# Mutating a nanobody against a hemin binding protein

The target was a hemin binding protein from Gammaproteobacteria, possibly a single domain of it. Its site comprised largely hydrophobic strands, acidic loops and a C-terminal helix.

Target sequence: MMFKSKLATFVGALVLAGSSFAAQGIPQSCPGINAIQSEGLPNAGEIFQGMYLAYNVSNYATPSNWVFIMGPVMADSEEMALESSNGLLATMSGTPEPQNDNEGNWICEYDTNEPNVAALAIQADDMISPLRMARYLRRAH

Starting nanobody: QVQLVESGGGLVQAGGSLRLSCAASGFTYRIFLMAWYRQAPGKEREWVAAIKTRTGRTKYADSVKGRFTISRDNAKNTVYLQMNSLKPEDTAVYYCYVFSRFLYWGQGTQVTVSA

Structure prediction before any mutation:
Amino acid sequence: MMFKSKLATFVGALVLAGSSFAAQGIPQSCPGINAIQSEGLPNAGEIFQGMYLAYNVSNYATPSNWVFIMGPVMADSEEMALESSNGLLATMSGTPEPQNDNEGNWICEYDTNEPNVAALAIQADDMISPLRMARYLRRAH
Amino acid sequence: QVQLVESGGGLVQAGGSLRLSCAASGFTYRIFLMAWYRQAPGKEREWVAAIKTRTGRTKYADSVKGRFTISRDNAKNTVYLQMNSLKPEDTAVYYCYVFSRFLYWGQGTQVTVSA
């Protein structure tokens, strides 16, 4: 869905995710591209002046909860960053396998047509969770 | 603690060269993207060059294409920006950034190109 308010998105995810983080196992597969594209990127935050990350939190029809992140994108506003990022999302490709990052995070790396933009799904946990993503974006600025 | 340490900036005459380095240290997890951007006083910031670590694909801003080369040392998590044929309009603070689990950036290094 949609450009819903950041608060509504996070509140919904926090309620559901609060019950599931401790129960998550090692992911057996990454979110599919179609699932990611169908939900789109409803949230963006400025991490440095004029530089944004866009993200969504979802299980993407997998047993795991994920934070999908695309960025960085240069933009004059959050609205423009979302528009740009959702445009890039349409060109995303790849069928990655989950990879451990040596700190216990499970990460899926997708390809974009823009070498200066990364696209990642990270299994949500206490270190990468909806609440922590919001705090990261506020603190990074 | 992950740290980014930039070096190689300085004063150089037009037509000269500089090599910027950005050493990423203190991390134990994968870096997916390494890049440079710059900002001159009173100007909007401009991304300069980026490299994807998995594929090695690079992209350059049109203003530096053919003059600048981004590269990385796979063994040291260090990204370089070789800047040749420097022009006064290349004068700026140059920042590196890396994308890993989060985005990290350095404090910048000044490049000044005199006429």
């Amino acid at each position: 869905m949609m450009f819903k308010s950041k608060l509504a998105t996070f509140v919904g995810a926090l309620v559901l995710a609060g019950s599931s983080f401790a129960a998550q196992g090692i992911p057996q597969s990454c979110p599919g591209i179609n699932a990611i594209q169908s939900e789109g990127l409803p949230n963006a935050g400025e991490i440095f002046q004029g530089m944004y990350l866009a993200y969504n939190v979802s299980n993407y029809a997998t047993p795991s909860n994920w934070v999908f992140i695309m960025g960085p994108v240069m933009a004059d506003s959050e609205e423009m960053a979302l528009e740009s990022s959702n445009g890039l999302l349409a060109t995303m490709s790849g069928t990655p396998e989950p990879q451990n990052d040596n700190e216990g995070n499970w990460i899926c790396e997708y390809d974009t047509n823009e070498p200066n933009v990364a696209a990642l799904a990270i299994q949500a946990d206490d270190m990468i969770s909806p609440l922590r993503m919001a705090r990261y974006l506020r603190r990074a600025h | 603690q992950v740290q980014l340490v930039e070096s190689g900036g300085g004063l150089v005459q037009a037509g000269g060269s500089l090599r910027l380095s950005c050493a990423a240290s203190g991390f134990t997890y994968r870096i997916f993207l390494m890049a440079w951007y710059r900002q001159a006083p009173g100007k909007e910031r401009e991304w300069v060059a980026a490299i994807k670590t998995r594929t090695g694909r690079t992209k350059y801003a049109d203003s530096v294409k053919g003059r600048f080369t981004i590269s990385r040392d796979n063994a040291k998590n260090t990204v370089y920006l070789q800047m040749n044929s420097l022009k006064p309009e290349d004068t700026a603070v140059y920042y590196c950034y890396v994308f890993s689990r989060f985005l990290y950036w350095g404090q910048g290094t000044q490049v000044t190109v005199s006429a």

Nothing was measured in a lab: all structures and outcomes were computed. Numbering runs sequentially along each chain, with no antibody scheme. Each mutant was made from and compared with the incumbent, the best design so far.

## CDR2 and its flanking loops

Phenylalanine 32 to asparagine plus lysine 52 to glutamate produced far looser predicted binding than the starting incumbent. Binder Phe32 had rested on target Ile107, Glu109 and Leu120, while Lys52 hydrogen-bonded to target Thr112 and Val117. The nanobody docked differently, with both new residues against target Asn116 and Glu52 near target Glu114. Lost packing and charge repulsion may both have contributed.

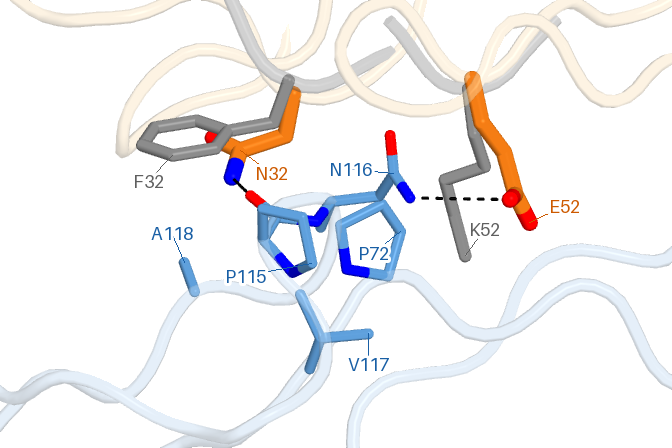
Phenylalanine 32 to asparagine and lysine 52 to glutamate, with the old binder overlaid on the new pose: old side chains gray, new ones orange, and target residues, including Pro115 and Asn116, blue. The close-ups each come from a single predicted structure, whose polar contacts are dashed; the text counts only contacts that most of the models share.

For the mutant carrying arginine 57 to phenylalanine and phenylalanine 102 to aspartate, predicted association was strongly disfavored. Binder Arg57 had hydrogen-bonded to the backbone of target Thr112, and Phe102 had touched target Ile128, Met133 and Tyr136. No reliable pose emerged, perhaps because a donor was lost and a charge faced a greasy patch.

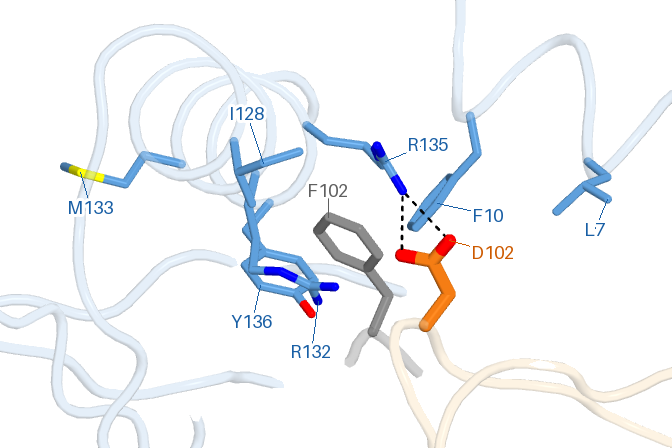
Phenylalanine 102 to aspartate, with target Ile128, Met133 and Tyr136.

Consider lysine 59 to asparagine. Relative to the incumbent, predicted affinity was lowered. The shorter side chain still met target Pro115 but gave up a salt bridge to target Glu114, a plausible cost. Some CDR1 contacts also disappeared.

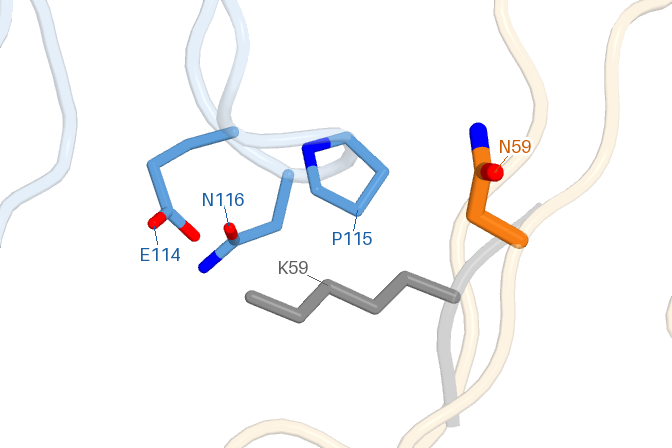
Lysine 59 to asparagine, with target Glu114, Pro115 and Asn116.

Predicted affinity after alanine 50 to leucine and arginine 101 to phenylalanine stood far below the incumbent's. Binder Ala50 had sat against target Asn116, while Arg101 paired with target Glu103 and hydrogen-bonded to Asn105. The mutant could not be placed confidently, so crowding and lost polar contacts were only possible explanations.

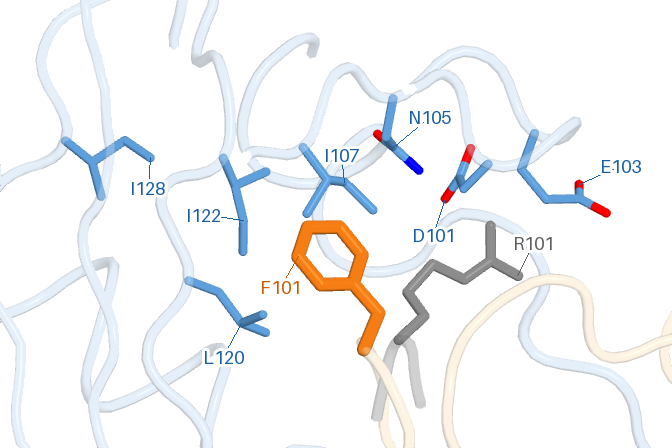
Arginine 101 to phenylalanine, with target Glu103, Asn105 and Ile128.

Modelled with the target, the mutant combining alanine 50 to isoleucine and tyrosine 97 to tryptophan seemed a much weaker binder. The original residues had touched target Asn116 and target Met51 and Pro72, respectively. Either larger replacement might have fitted poorly, but there was no dependable pose to inspect.

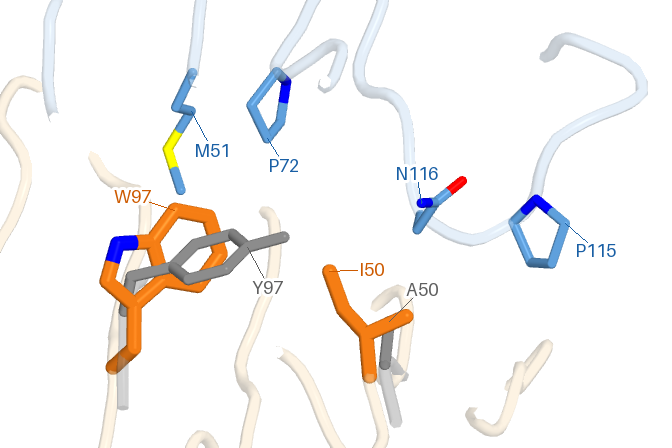
Tyrosine 97 to tryptophan and alanine 50 to isoleucine, with target Met51, Pro72 and Asn116.

Lysine 52 to arginine plus lysine 59 to asparagine produced tighter predicted binding, and this mutant became the incumbent. Binder Arg52 lost lysine's hydrogen bond to target Thr112, but formed a salt bridge with Glu109 and bonded to the backbones of Pro115 and Val117. Binder Asn59 now hydrogen-bonded to target Glu114 and Asn116. Since Asn59 alone had hurt, arginine made the difference in this background, probably because its broad guanidinium could engage several acceptors at once.

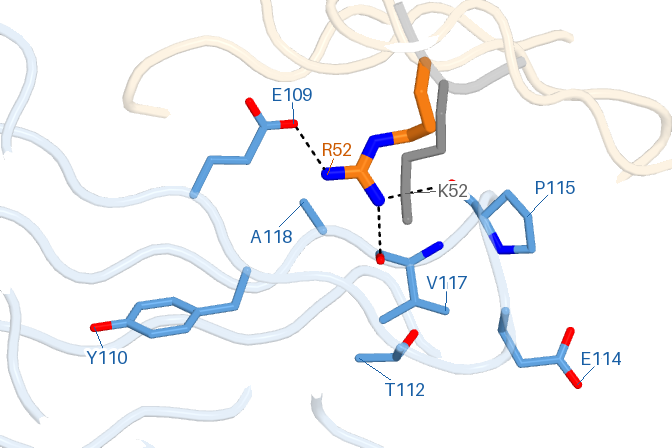
Lysine 52 to arginine, with target Glu109, Pro115 and Val117.

## The CDR1 edge and the CDR3 face

For the mutant carrying tyrosine 29 to arginine and arginine 52 to tyrosine, predicted association was heavily disfavored. Binder Tyr29 had lain against target Asp101 and Glu103. No convincing complex formed, although tyrosine at 52 could not have preserved the salt bridge to target Glu109.

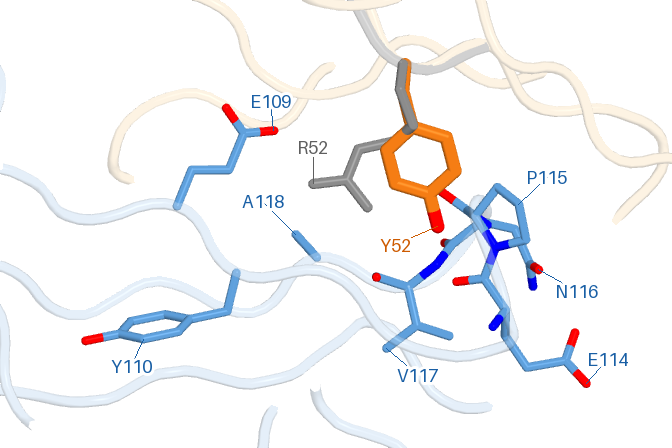
Arginine 52 to tyrosine, overlaid on the earlier pose, with target Glu109, Pro115 and Val117.

Take tyrosine 29 to asparagine. Predicted affinity was raised, and the mutation was kept. Binder Asn29 still touched target Asp101 and Glu103, and Arg101 regained a salt bridge to target Glu103, while CDR3 lost packing against target Ile128 and a hydrogen bond to Tyr136. A small amide may have suited this acidic edge, though the mixed changes left the cause uncertain.

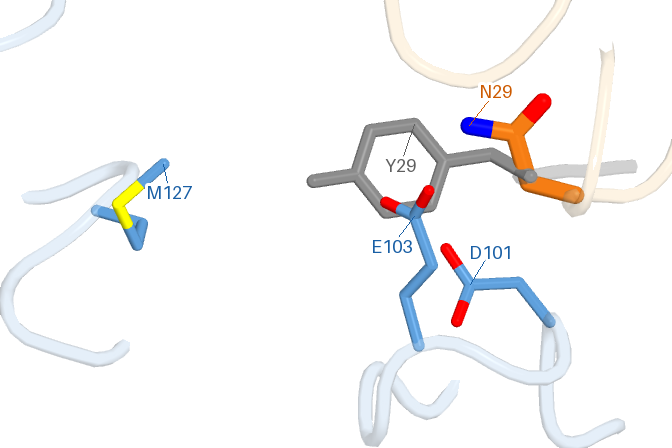
Tyrosine 29 to asparagine, with target Asp101 and Glu103.

Computed affinity after asparagine 29 to tyrosine and leucine 103 to phenylalanine fell far below the incumbent's, with no trustworthy pose. Binder Leu103 had nestled against target Ile47 and Pro72. Only Phe103 distinguished this mutant from the previous incumbent, suggesting that the ring fitted badly there.

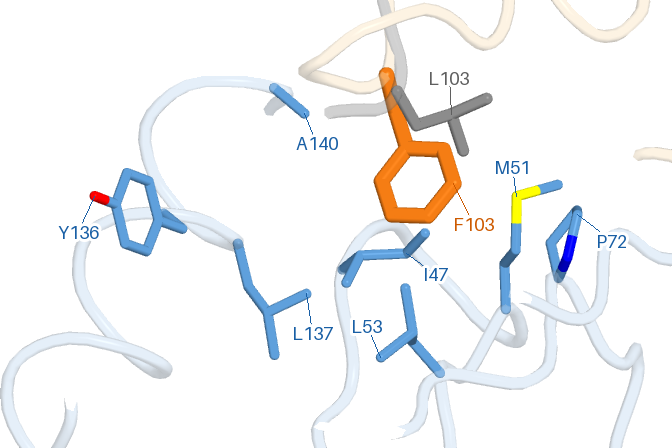
Leucine 103 to phenylalanine, with target Ile47, Met51 and Pro72.

With arginine 52 to methionine and phenylalanine 102 to tryptophan, the modelled nanobody appeared to bind much more weakly. In an altered pose, Met52 touched target Asn116 and made none of arginine's polar contacts. Binder Trp102 retained target Tyr136 and added Ile69, Ile122 and Met133, but that wider packing did not rescue the pair.

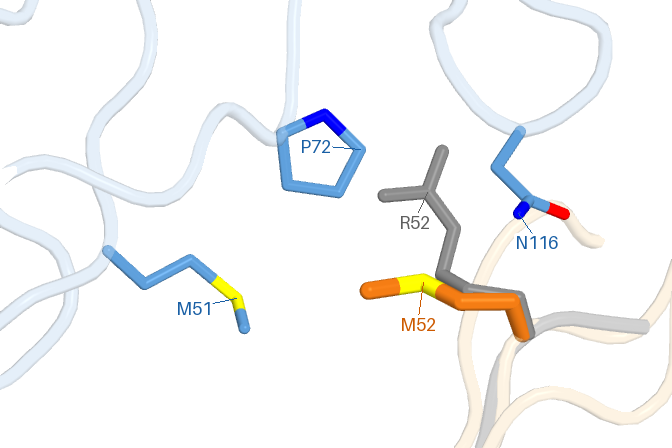
Arginine 52 to methionine, with the old binder overlaid on the new pose beside target Met51, Pro72 and Asn116.

Tyrosine 97 to asparagine plus serine 100 to aspartate gave tighter predicted binding, and both were carried forward. Binder Tyr97 had contacted target Met51, and Ser100 had grazed target Leu120, yet neither replacement held a stable target contact. Instead, binder Leu33, Phe102 and Leu103 gained packing on target Ala118, Arg139 and Met51, respectively, while some CDR1 and CDR2 contacts lapsed. The benefit was perhaps indirect, through the shape of CDR3, and could not be assigned to either mutation.

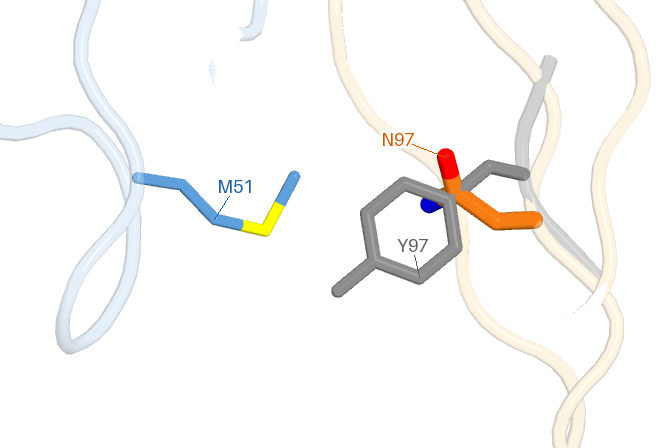
Tyrosine 97 to asparagine, with target Met51.

## The central strands and their rim

For the mutant carrying asparagine 29 to aspartate and leucine 33 to asparagine, predicted association was sharply disfavored. Binder Leu33 had covered target Asn116, Val117 and Ala118. Its replacement bonded to the target backbone at Pro115 and Asn116 but packed only on Asn116, while Asp29 exchanged contact with target Glu103 for a hydrogen bond to Asn102. Lost nonpolar contact or an acid beside an acidic loop could have outweighed the new bonds.

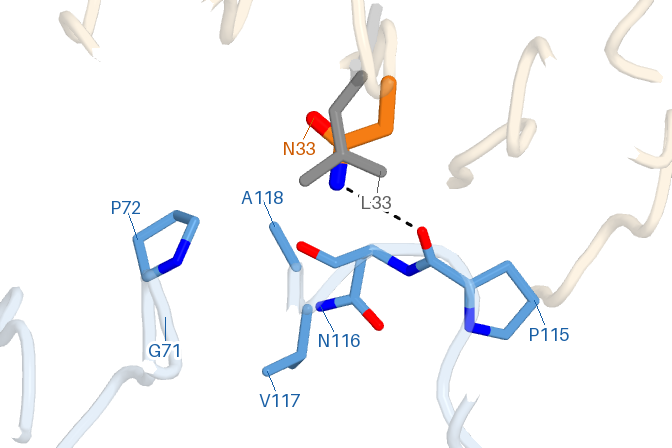
Leucine 33 to asparagine, with target Pro115, Asn116, Val117 and Ala118.

Consider asparagine 29 to phenylalanine with leucine 33 to threonine. Expected affinity was greatly lowered, and the docking was uncertain. Threonine may have been too short to replace leucine against target Val117 and Ala118, but the ring introduced near target Glu103 was also suspect.

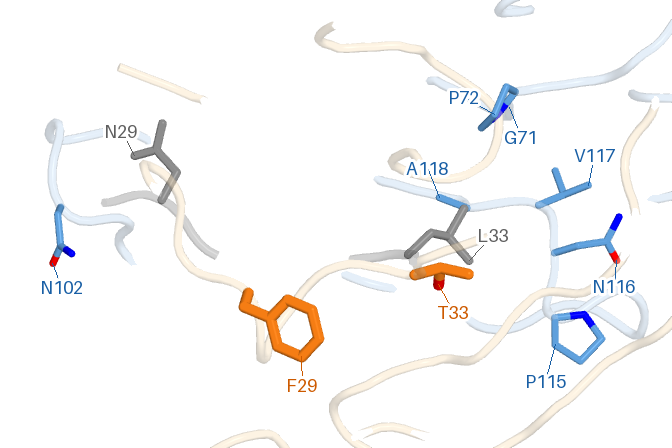
Leucine 33 to threonine and asparagine 29 to phenylalanine, overlaid on the earlier pose, with target Asn102, Asn116 and Val117.

Predicted affinity after asparagine 29 to tyrosine and asparagine 59 to lysine stood below the incumbent's. Binder position 29 shifted from target Glu103 to Asn100, Asp101 and Ile107. Binder Lys59 recovered its salt bridge to target Glu114 but lacked the hydrogen bond to Asn116. Tyrosine had already fared worse at 29, so this said little about lysine.

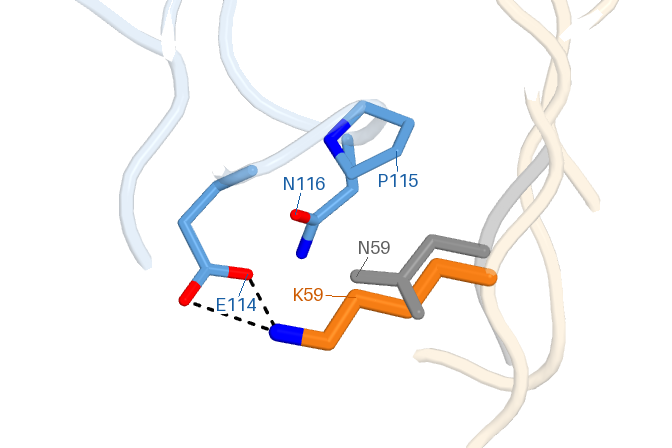
Asparagine 59 to lysine, with target Glu114, Pro115 and Asn116.

Modelled in complex, the mutant with phenylalanine 32 to leucine and arginine 57 to lysine seemed a weaker binder. Leu32 kept target Glu109 and Leu120 but missed Ile107, and Lys57 kept target Pro115 but lost the backbone bond to Thr112. Both conservative replacements apparently lacked reach.

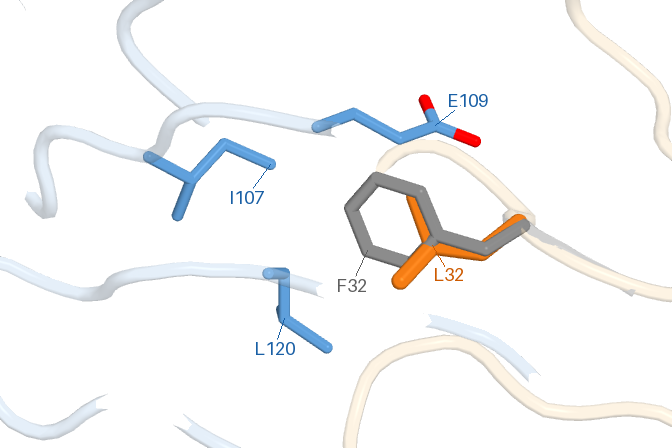
Phenylalanine 32 to leucine, with target Ile107, Glu109 and Leu120.

Arginine 52 to glutamate plus leucine 103 to histidine produced far looser predicted binding, without a credible pose. Glutamate would probably repel arginine's former partner, target Glu109, and histidine was a more polar match for target Ile47 and Met51, where leucine had packed.

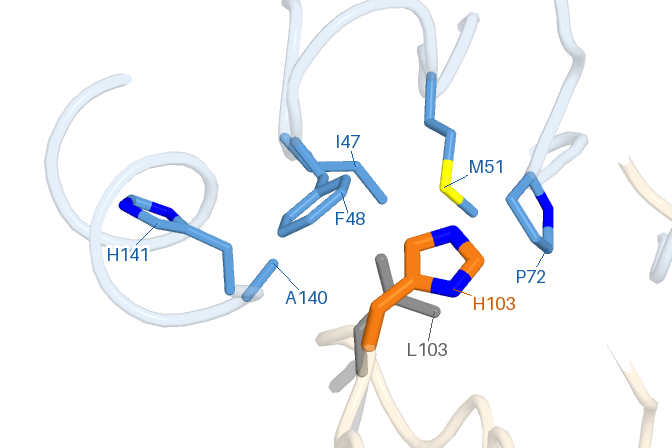
Leucine 103 to histidine, overlaid on the earlier pose, with target Ile47, Met51 and Ala140.

## The whole interface

The best design carried tyrosine 29 to asparagine, lysine 52 to arginine, lysine 59 to asparagine, tyrosine 97 to asparagine and serine 100 to aspartate. Its interface was confidently modelled, and its predicted binding was far better than the starting nanobody's.

Final sequence: QVQLVESGGGLVQAGGSLRLSCAASGFTNRIFLMAWYRQAPGKEREWVAAIRTRTGRTNYADSVKGRFTISRDNAKNTVYLQMNSLKPEDTAVYYCNVFDRFLYWGQGTQVTVSA

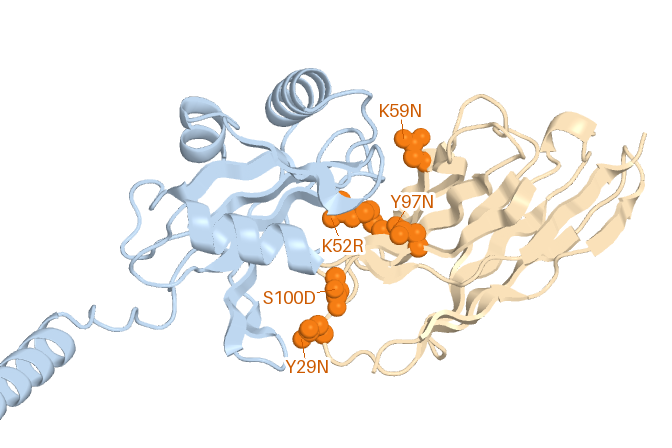
The final complex, with the target pale blue, the binder pale orange and side chains differing from the start as orange spheres.

The predictions favored positive charge and hydrogen-bond donors facing the target stretch from Glu109 to Val117: binder Arg52, Arg57 and the unvaried Arg54, with Asn59 accommodated alongside Arg52. They favored hydrophobic packing by binder Phe32, Leu33 and Leu103 on the strands and Phe102 on the helix, supported by the untested Phe99, Tyr37 and Trp105. Asparagine was preferred at binder position 29, as was the pairing of Asn97 with Asp100.

The predictions disfavored acidic or neutral replacements at binder position 52, extra bulk at 50, polar residues at 32 or 33, and rings at 103. Most of those warnings came from paired mutations, so they were firmer for the combinations than for any single position.